A binder to this site on bacterial ribosome-recycling factor must cover a chemically mixed surface, where aromatic and aliphatic side chains lie beside hydroxyl, amide and charged groups that are costly to strip of water. All structures and binding outcomes described here were computed, and none was measured experimentally.

The target sequence was: MNKVLKEAEEKMKKSVEVVRQEFAKIRTGKATTALLDGIKAEYYGSVLPLNQLANVSVLDVHTLVVQPWDKSALQSIEKAIQSSELGLNPINDGNVLRIPIPPLTEERRKDLVKLCKKFAEDGRVAVRNVRRDSIEHLRKLEKEEHFSEDERKRAENEVQKLTDKYIKLIDELLEHKEKEIMEV

The starting design was a 64-residue minibinder: MTPEQRENKEFMLSALEQTLEASGFGADPEFQRRLRELRAMDDFEEFGRAWVATLEAYFARERQ

Folding the sequences together gives this model.
């Protein structure tokens, strides 16, 4: 019976990880340094990741700031950002680049929250399906291996505890993501 | 080296040291030697090229 519980928890963890991966694909329209993770620029004849050439920071929810360690790299970094197909238009003041990030519309924010609620519900259904399959497996083991009714009932209670744990985790992930999307 | 270049040098050294430390190469003898050489440089063009070369060596080692 302990093997069934271990397998149930691993499957429930995978169900939660699917929800986490779907949420990570949803861009919120907020300024985050991760938006620039793929940018590379030329410096002294080598092409280097932006985070090696500059400090990248969030000025506010709609603006990134890129401050190069060496200001002679400003133009190279600016061109790399412009050519990156991210649709970003850096403002170069000779010292730093300010990068405005367009906000999401209220309508788009509502659509994204609805999508997150769908992904969370799919995850909760997947967790409940693992519970159902695990309980069926436990009942089969009771008959085939002559486990007591008390042992089976205790194992079913443990499956329910796991189910509650991972449902709660999905609910917390959804709450956090909803706040992230709706925060202006 | 101008005062601005000295300031840039210190920022670039700090960034490199943090990169090496975060990746587990902070005590590596090759990178410690390269850091000492970088600190001793008085020409910014020489420093910039060596700084880039040190990062390239780091990326090559990290891929292994």
């Amino acid at each position: 019976m302990n093997k069934v519980l271990k397998e149930a928890e691993e499957k429930m963890k995978k169900s939660v990880e699917v929800v986490r991966q779907e949420f990570a694909k949803i861009r919120t329209g907020k300024a985050t340094t991760a938006l620039l993770d793929g940018i590379k620029a030329e410096y002294y004849g080598s092409v280097l990741p932006l985070n090696q050439l500059a400090n990248v920071s969030v000025l506010d929810v709609h603006t990134l700031v890129v401050q190069p360690w060496d200001k002679s790299a400003l133009q190279s970094i600016e061109k790399a950002i412009q050519s990156s197909e991210l649709g970003l238009n850096p403002i170069n003041d000779g010292n730093v680049l300010r990068i405005p990030i367009p906000p999401l519309t209220e309508e788009r924010r509502k659509d994204l929250v609805k999508l997150c609620k769908k992904f969370a519900e799919d995850g909760r259904v997947a967790v409940r399906n693992v519970r159902r399959d695990s309980i069926e497996h436990l009942r089969k083991l009771e008959k085939e291996e002559h486990f007591s009714e008390d042992e089976r009932k205790r194992a079913e209670n443990e499956v329910q505890k796991l189910t509650d744990k991972y449902i709660k985790l999905i609910d917390e992930l959804l709450e956090h993501k909803e706040k992230e999307i709706m925060e202006v | 080296m101008t005062p601005e270049q000295r300031e840039n040098k210190e920022f670039m050294l700090s960034a490199l040291e943090q990169t090496l430390e975060a990746s587990g190469f902070g005590a590596d003898p090759e990178f410690q030697r390269r850091l000492r050489e970088l600190r001793a440089m008085d020409d910014f063009e020489e420093f910039g090229r060596a700084w880039v070369a040190t990062l390239e060596a780091y990326f090559a080692r990290e891929r292994q």

Binder helices 1 and 3 faced the target's Tyr43, Tyr44, Ser46, Leu48, Pro49, Gln52, Trp69, Asp70 and Lys71. Each round made one substitution in the best design so far, termed the reference, and compared the two.

In round 1, the L55V variant was predicted to bind less tightly than the reference and was discarded. Leu55, on binder helix 3, had rested against target Gln52, whereas valine met target Leu48 instead. The shorter side chain may have lacked the reach to cover Gln52, and its β-branching is less suited to a helix.

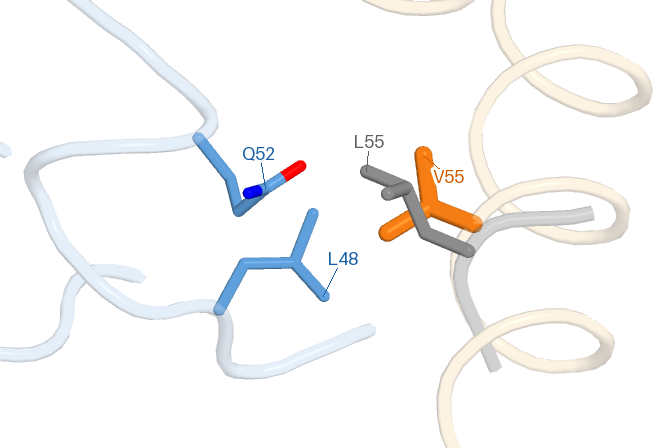
L55V is shown with target Leu48 and Gln52, the old side chain in gray, the new in orange and the target residues in blue. Here and below, any dashes link polar atoms that lie close in one sampled model; the text follows the consensus of the predictions, so the two can differ.

The computed outcome of N8E, in round 2, was a large loss of binding. Asn8, on binder helix 1, had lain against target Trp69 and Asp70, but the variant could not be placed reliably on the target. A carboxylate beside Asp70 was plausibly unfavorable, and asparagine was retained.

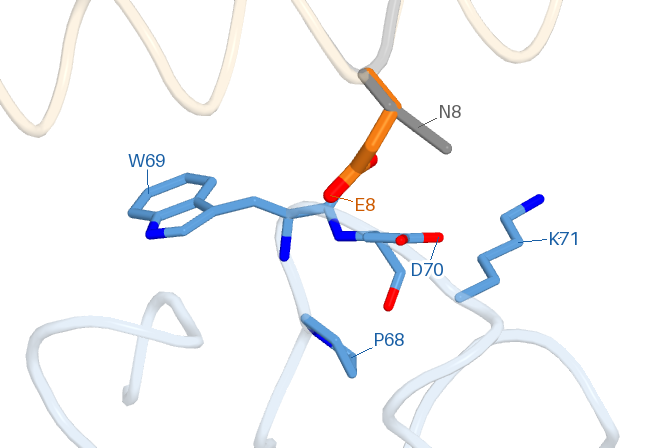
N8E is overlaid on the earlier pose, beside target Pro68, Trp69, Asp70 and Lys71.

By the model's reckoning, E4R in round 3 gave a weaker binder than the reference. Glu4, on binder helix 1, had formed a salt bridge with target Lys71. Arginine still touched that lysine but brought a positive charge close to it, which probably explained the loss. Glu4 stayed.

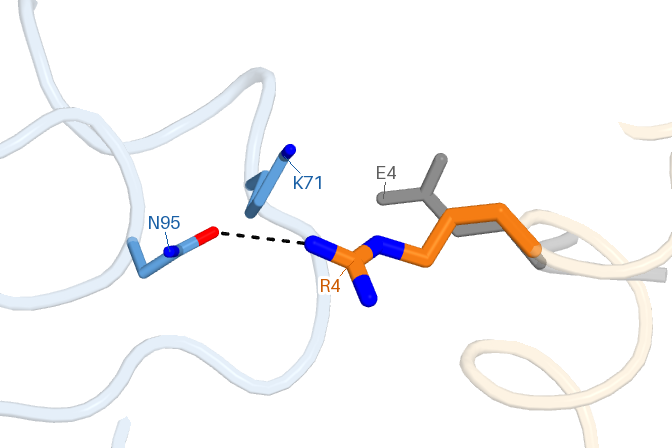
E4R is shown with target Lys71 and Asn95.

Round 4 marked N8M as a far worse binder in prediction, and it was dropped. The contacts of binder Asn8 with target Trp69 and Asp70 gave way to an uncertain binding mode. Since neutral methionine failed as glutamate had, charge alone was an insufficient explanation, and the position may require a short polar side chain.

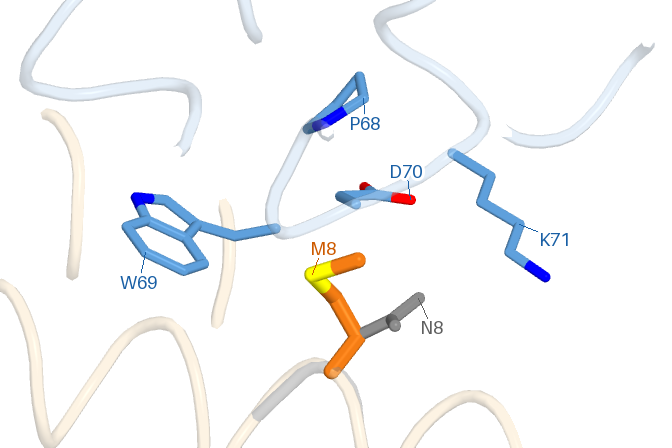
N8M is overlaid on the earlier pose, beside target Pro68, Trp69, Asp70 and Lys71.

In round 5, the F44Y variant was modelled as binding far less tightly than the reference and was rejected. Phe44, on binder helix 3, had leaned on target Asp70, while tyrosine yielded no dependable arrangement of the complex. There may have been too little room for the added hydroxyl.

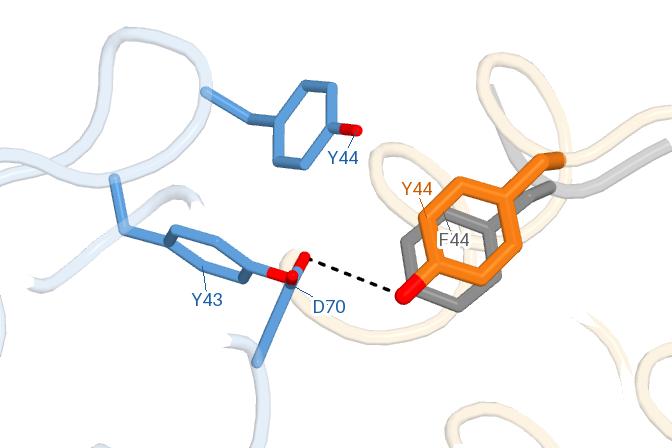
F44Y is shown with target Tyr43, Tyr44 and Asp70.

The predicted outcome of F11K, in round 6, was a gain in binding, and this variant became the reference. Both side chains, projecting from binder helix 1, lay against target Trp69, so the contacts alone did not explain the gain. Lysine can lay its methylenes along an indole while its amine stays solvated or makes a cation–π interaction, and either might have helped.

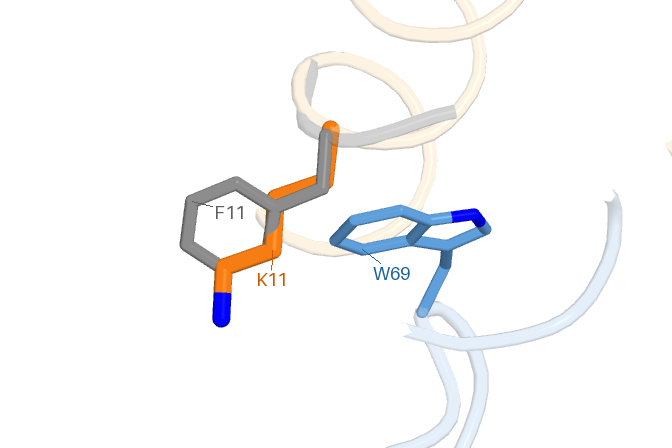
F11K is shown with target Trp69.

The model judged the E56R variant of round 7 a much weaker binder, and the reference stood. Glu56, on binder helix 3, had made a hydrogen bond to target Ser46, whereas with arginine the binder's placement became uncertain. The serine hydroxyl probably needed an acceptor, which a guanidinium group cannot supply.

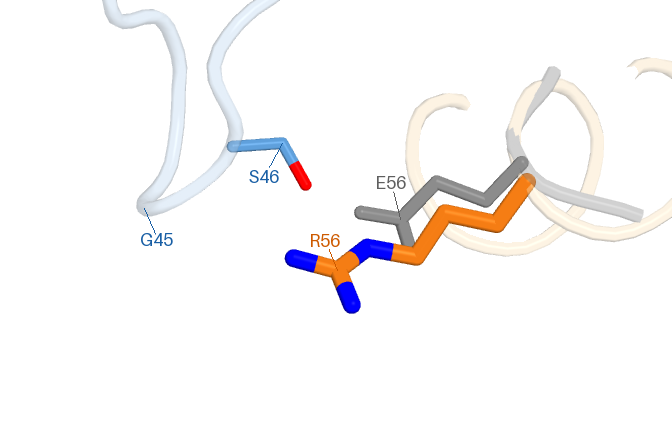
E56R is overlaid on the earlier pose, beside target Gly45 and Ser46.

In round 8, G48A emerged from the calculation as a probable improvement and joined F11K in the reference. Gly48, on binder helix 3, had only grazed target Tyr44, but alanine nestled against both Tyr43 and Tyr44. Its methyl group presumably filled a small hollow and may also have steadied the helix. Elsewhere, binder Asn8 regained a lapsed contact with target Trp69, and binder Phe59 lost touch with target Gln52.

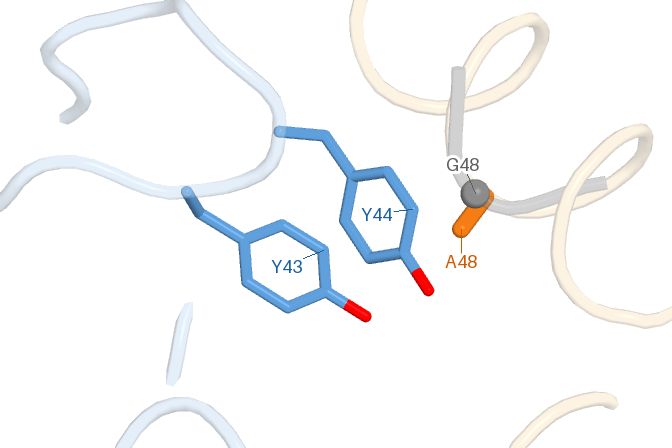
G48A is shown with target Tyr43 and Tyr44.

In round 9, the complex with the K11W variant was predicted to be less tight than that with the reference, so lysine was kept. Tryptophan contacted target Trp69 just as lysine had, leaving the difference unexplained by contacts. With phenylalanine also inferior to lysine, a large aromatic ring appeared to be the poorer partner for this indole.

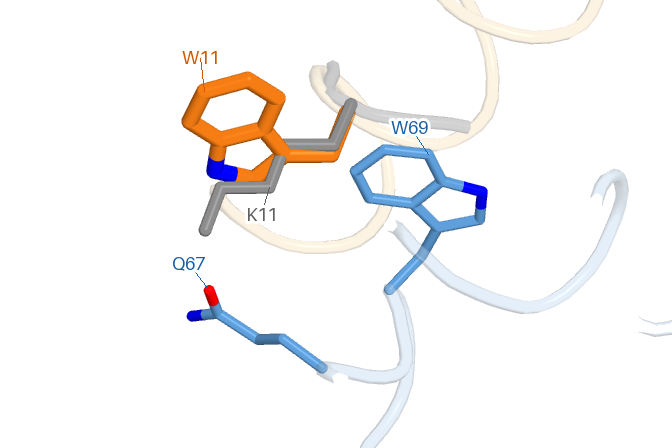
K11W is shown with target Gln67 and Trp69.

The computed result of E4D, in round 10, was no real change in binding, and it was not adopted. By this stage binder Glu4 only brushed target Lys71, and aspartate made no persistent contact with the target. Shortening the side chain apparently sacrificed little, and a renewed contact between binder Asn8 and target Asp70 brought no net benefit.

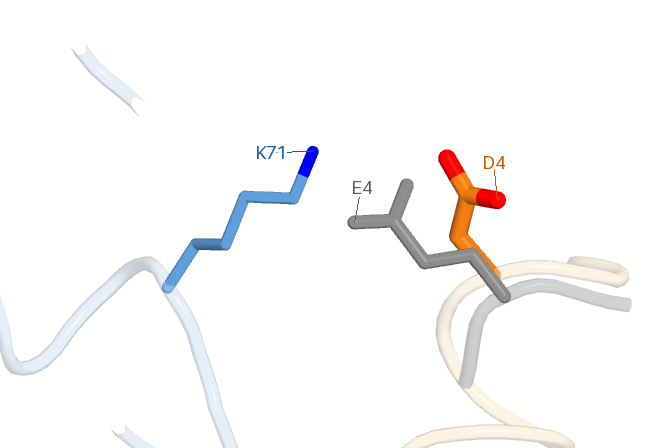
E4D is shown with target Lys71.

By the model's estimate, the E4Q variant of round 11 bound about as well as the reference, which was retained. Glutamine formed no lasting contact in place of the marginal one between binder Glu4 and target Lys71. The negative charge thus seemed dispensable here, although a positive one had been unfavorable in the starting design.

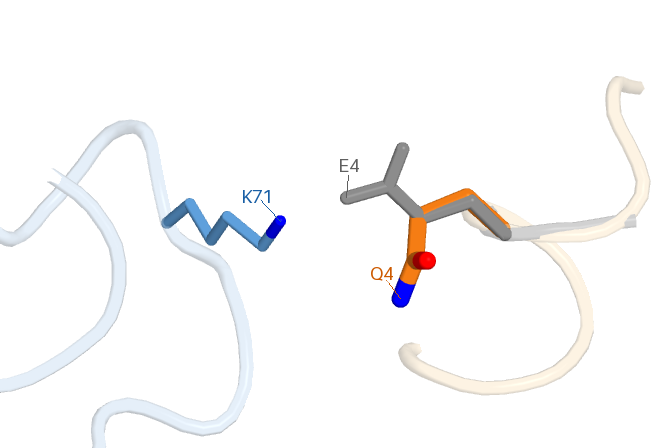
E4Q is shown with target Lys71.

Round 12 identified A48L as a far worse predicted binder, and it was set aside. Leucine kept alanine's contacts with target Tyr43 and Tyr44 and also reached Asp70, while binder Trp51 and Glu56 gained packing against target Gln52 and Ser46, respectively. However, binder Met12 parted from target Tyr43, binder Ala15 left target Trp69, and binder Thr19 lost its hydrogen bond to target Gln52. The extra bulk probably levered helix 1 out of position.

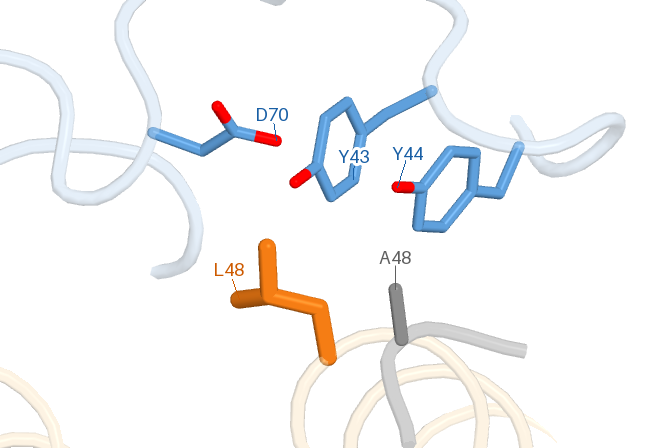
A48L is shown with target Tyr43, Tyr44 and Asp70.

In round 13, the A48E variant was computed to bind far less tightly than the reference and was discarded. Binder Ala48 had fitted against target Tyr43 and Tyr44, but glutamate left the complex without a trustworthy geometry. As with leucine, size was a likely cause, perhaps compounded by burying a charge near target Asp70.

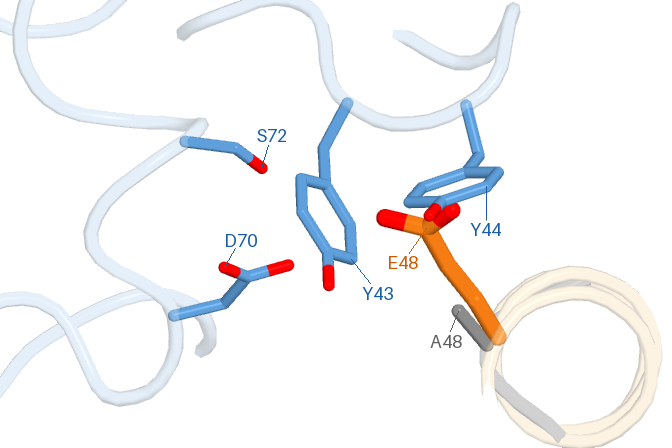
A48E is overlaid on the earlier pose, beside target Tyr43, Tyr44, Asp70 and Ser72.

The modelled outcome of T19I, in round 14, was a large loss of binding, so threonine remained. Thr19, on binder helix 1, had hydrogen-bonded to target Gln52, which isoleucine scarcely contacted. Both side chains are β-branched, which pointed to the missing hydroxyl as the cause, although added bulk could have contributed.

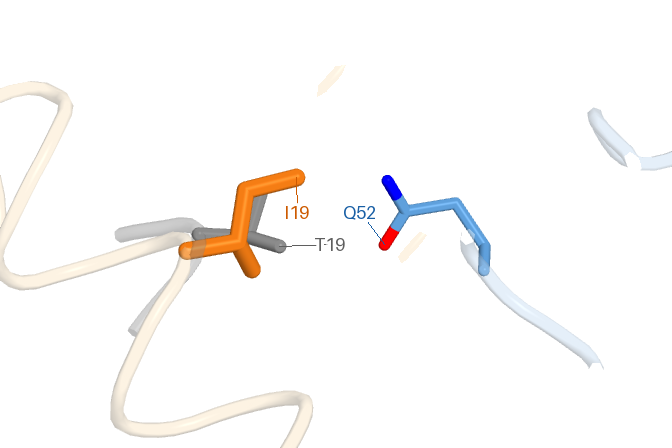
T19I is shown with target Gln52.

According to the model, V52A in round 15 gave a weaker binder, and it was not carried forward. Val52, on binder helix 3, had pressed against target Tyr43 and Leu48, whereas alanine merely skimmed these and Ser46. Binder Glu56 and Phe59 gained packing against target Ser46 and Gln52, respectively, but binder Asn8 lost contact with target Trp69. The smaller residue probably left a hydrophobic space underfilled.

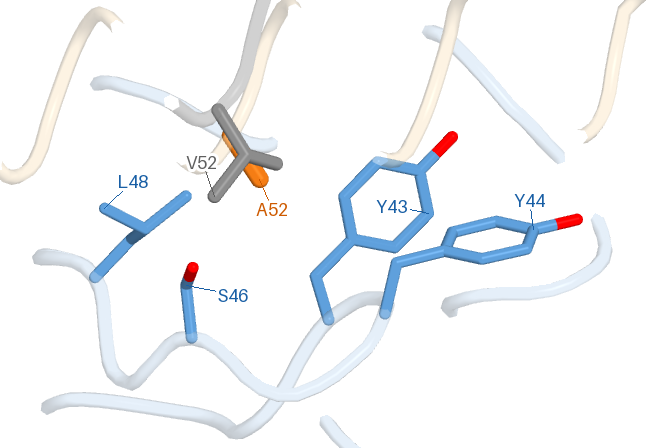
V52A is shown with target Tyr43, Tyr44, Ser46 and Leu48.

The best design overall carried F11K and G48A, had a confidently modelled interface, and was predicted to bind far better than the starting design. Its sequence was: MTPEQRENKEKMLSALEQTLEASGFGADPEFQRRLRELRAMDDFEEFARAWVATLEAYFARERQ

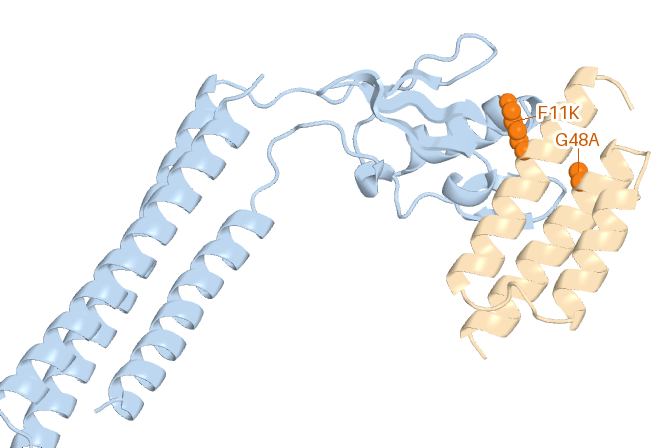
The whole final complex is shown with the target in pale blue, the binder in pale orange and the side chains from F11K and G48A as orange spheres.

Taken together, the predictions favored closely sized nonpolar residues against target Tyr43, Tyr44 and Leu48, with alanine at binder position 48, valine at 52 and leucine at 55. Around target Trp69 and Asp70, they favored binder Asn8, Phe44 and a lysine rather than an aromatic residue at 11. They also favored the hydrogen bonds of binder Thr19 and Glu56 with target Gln52 and Ser46, respectively. Binder Met12, Ala15, Glu45, Arg49, Trp51 and Phe59 completed the interface but were never varied, while position 4 tolerated an acid or an amide. The binder changes disfavored in prediction were longer side chains at 8 or 48, smaller ones at 52 or 55, a hydroxyl added at 44 or lost at 19, and arginine at 4 or 56.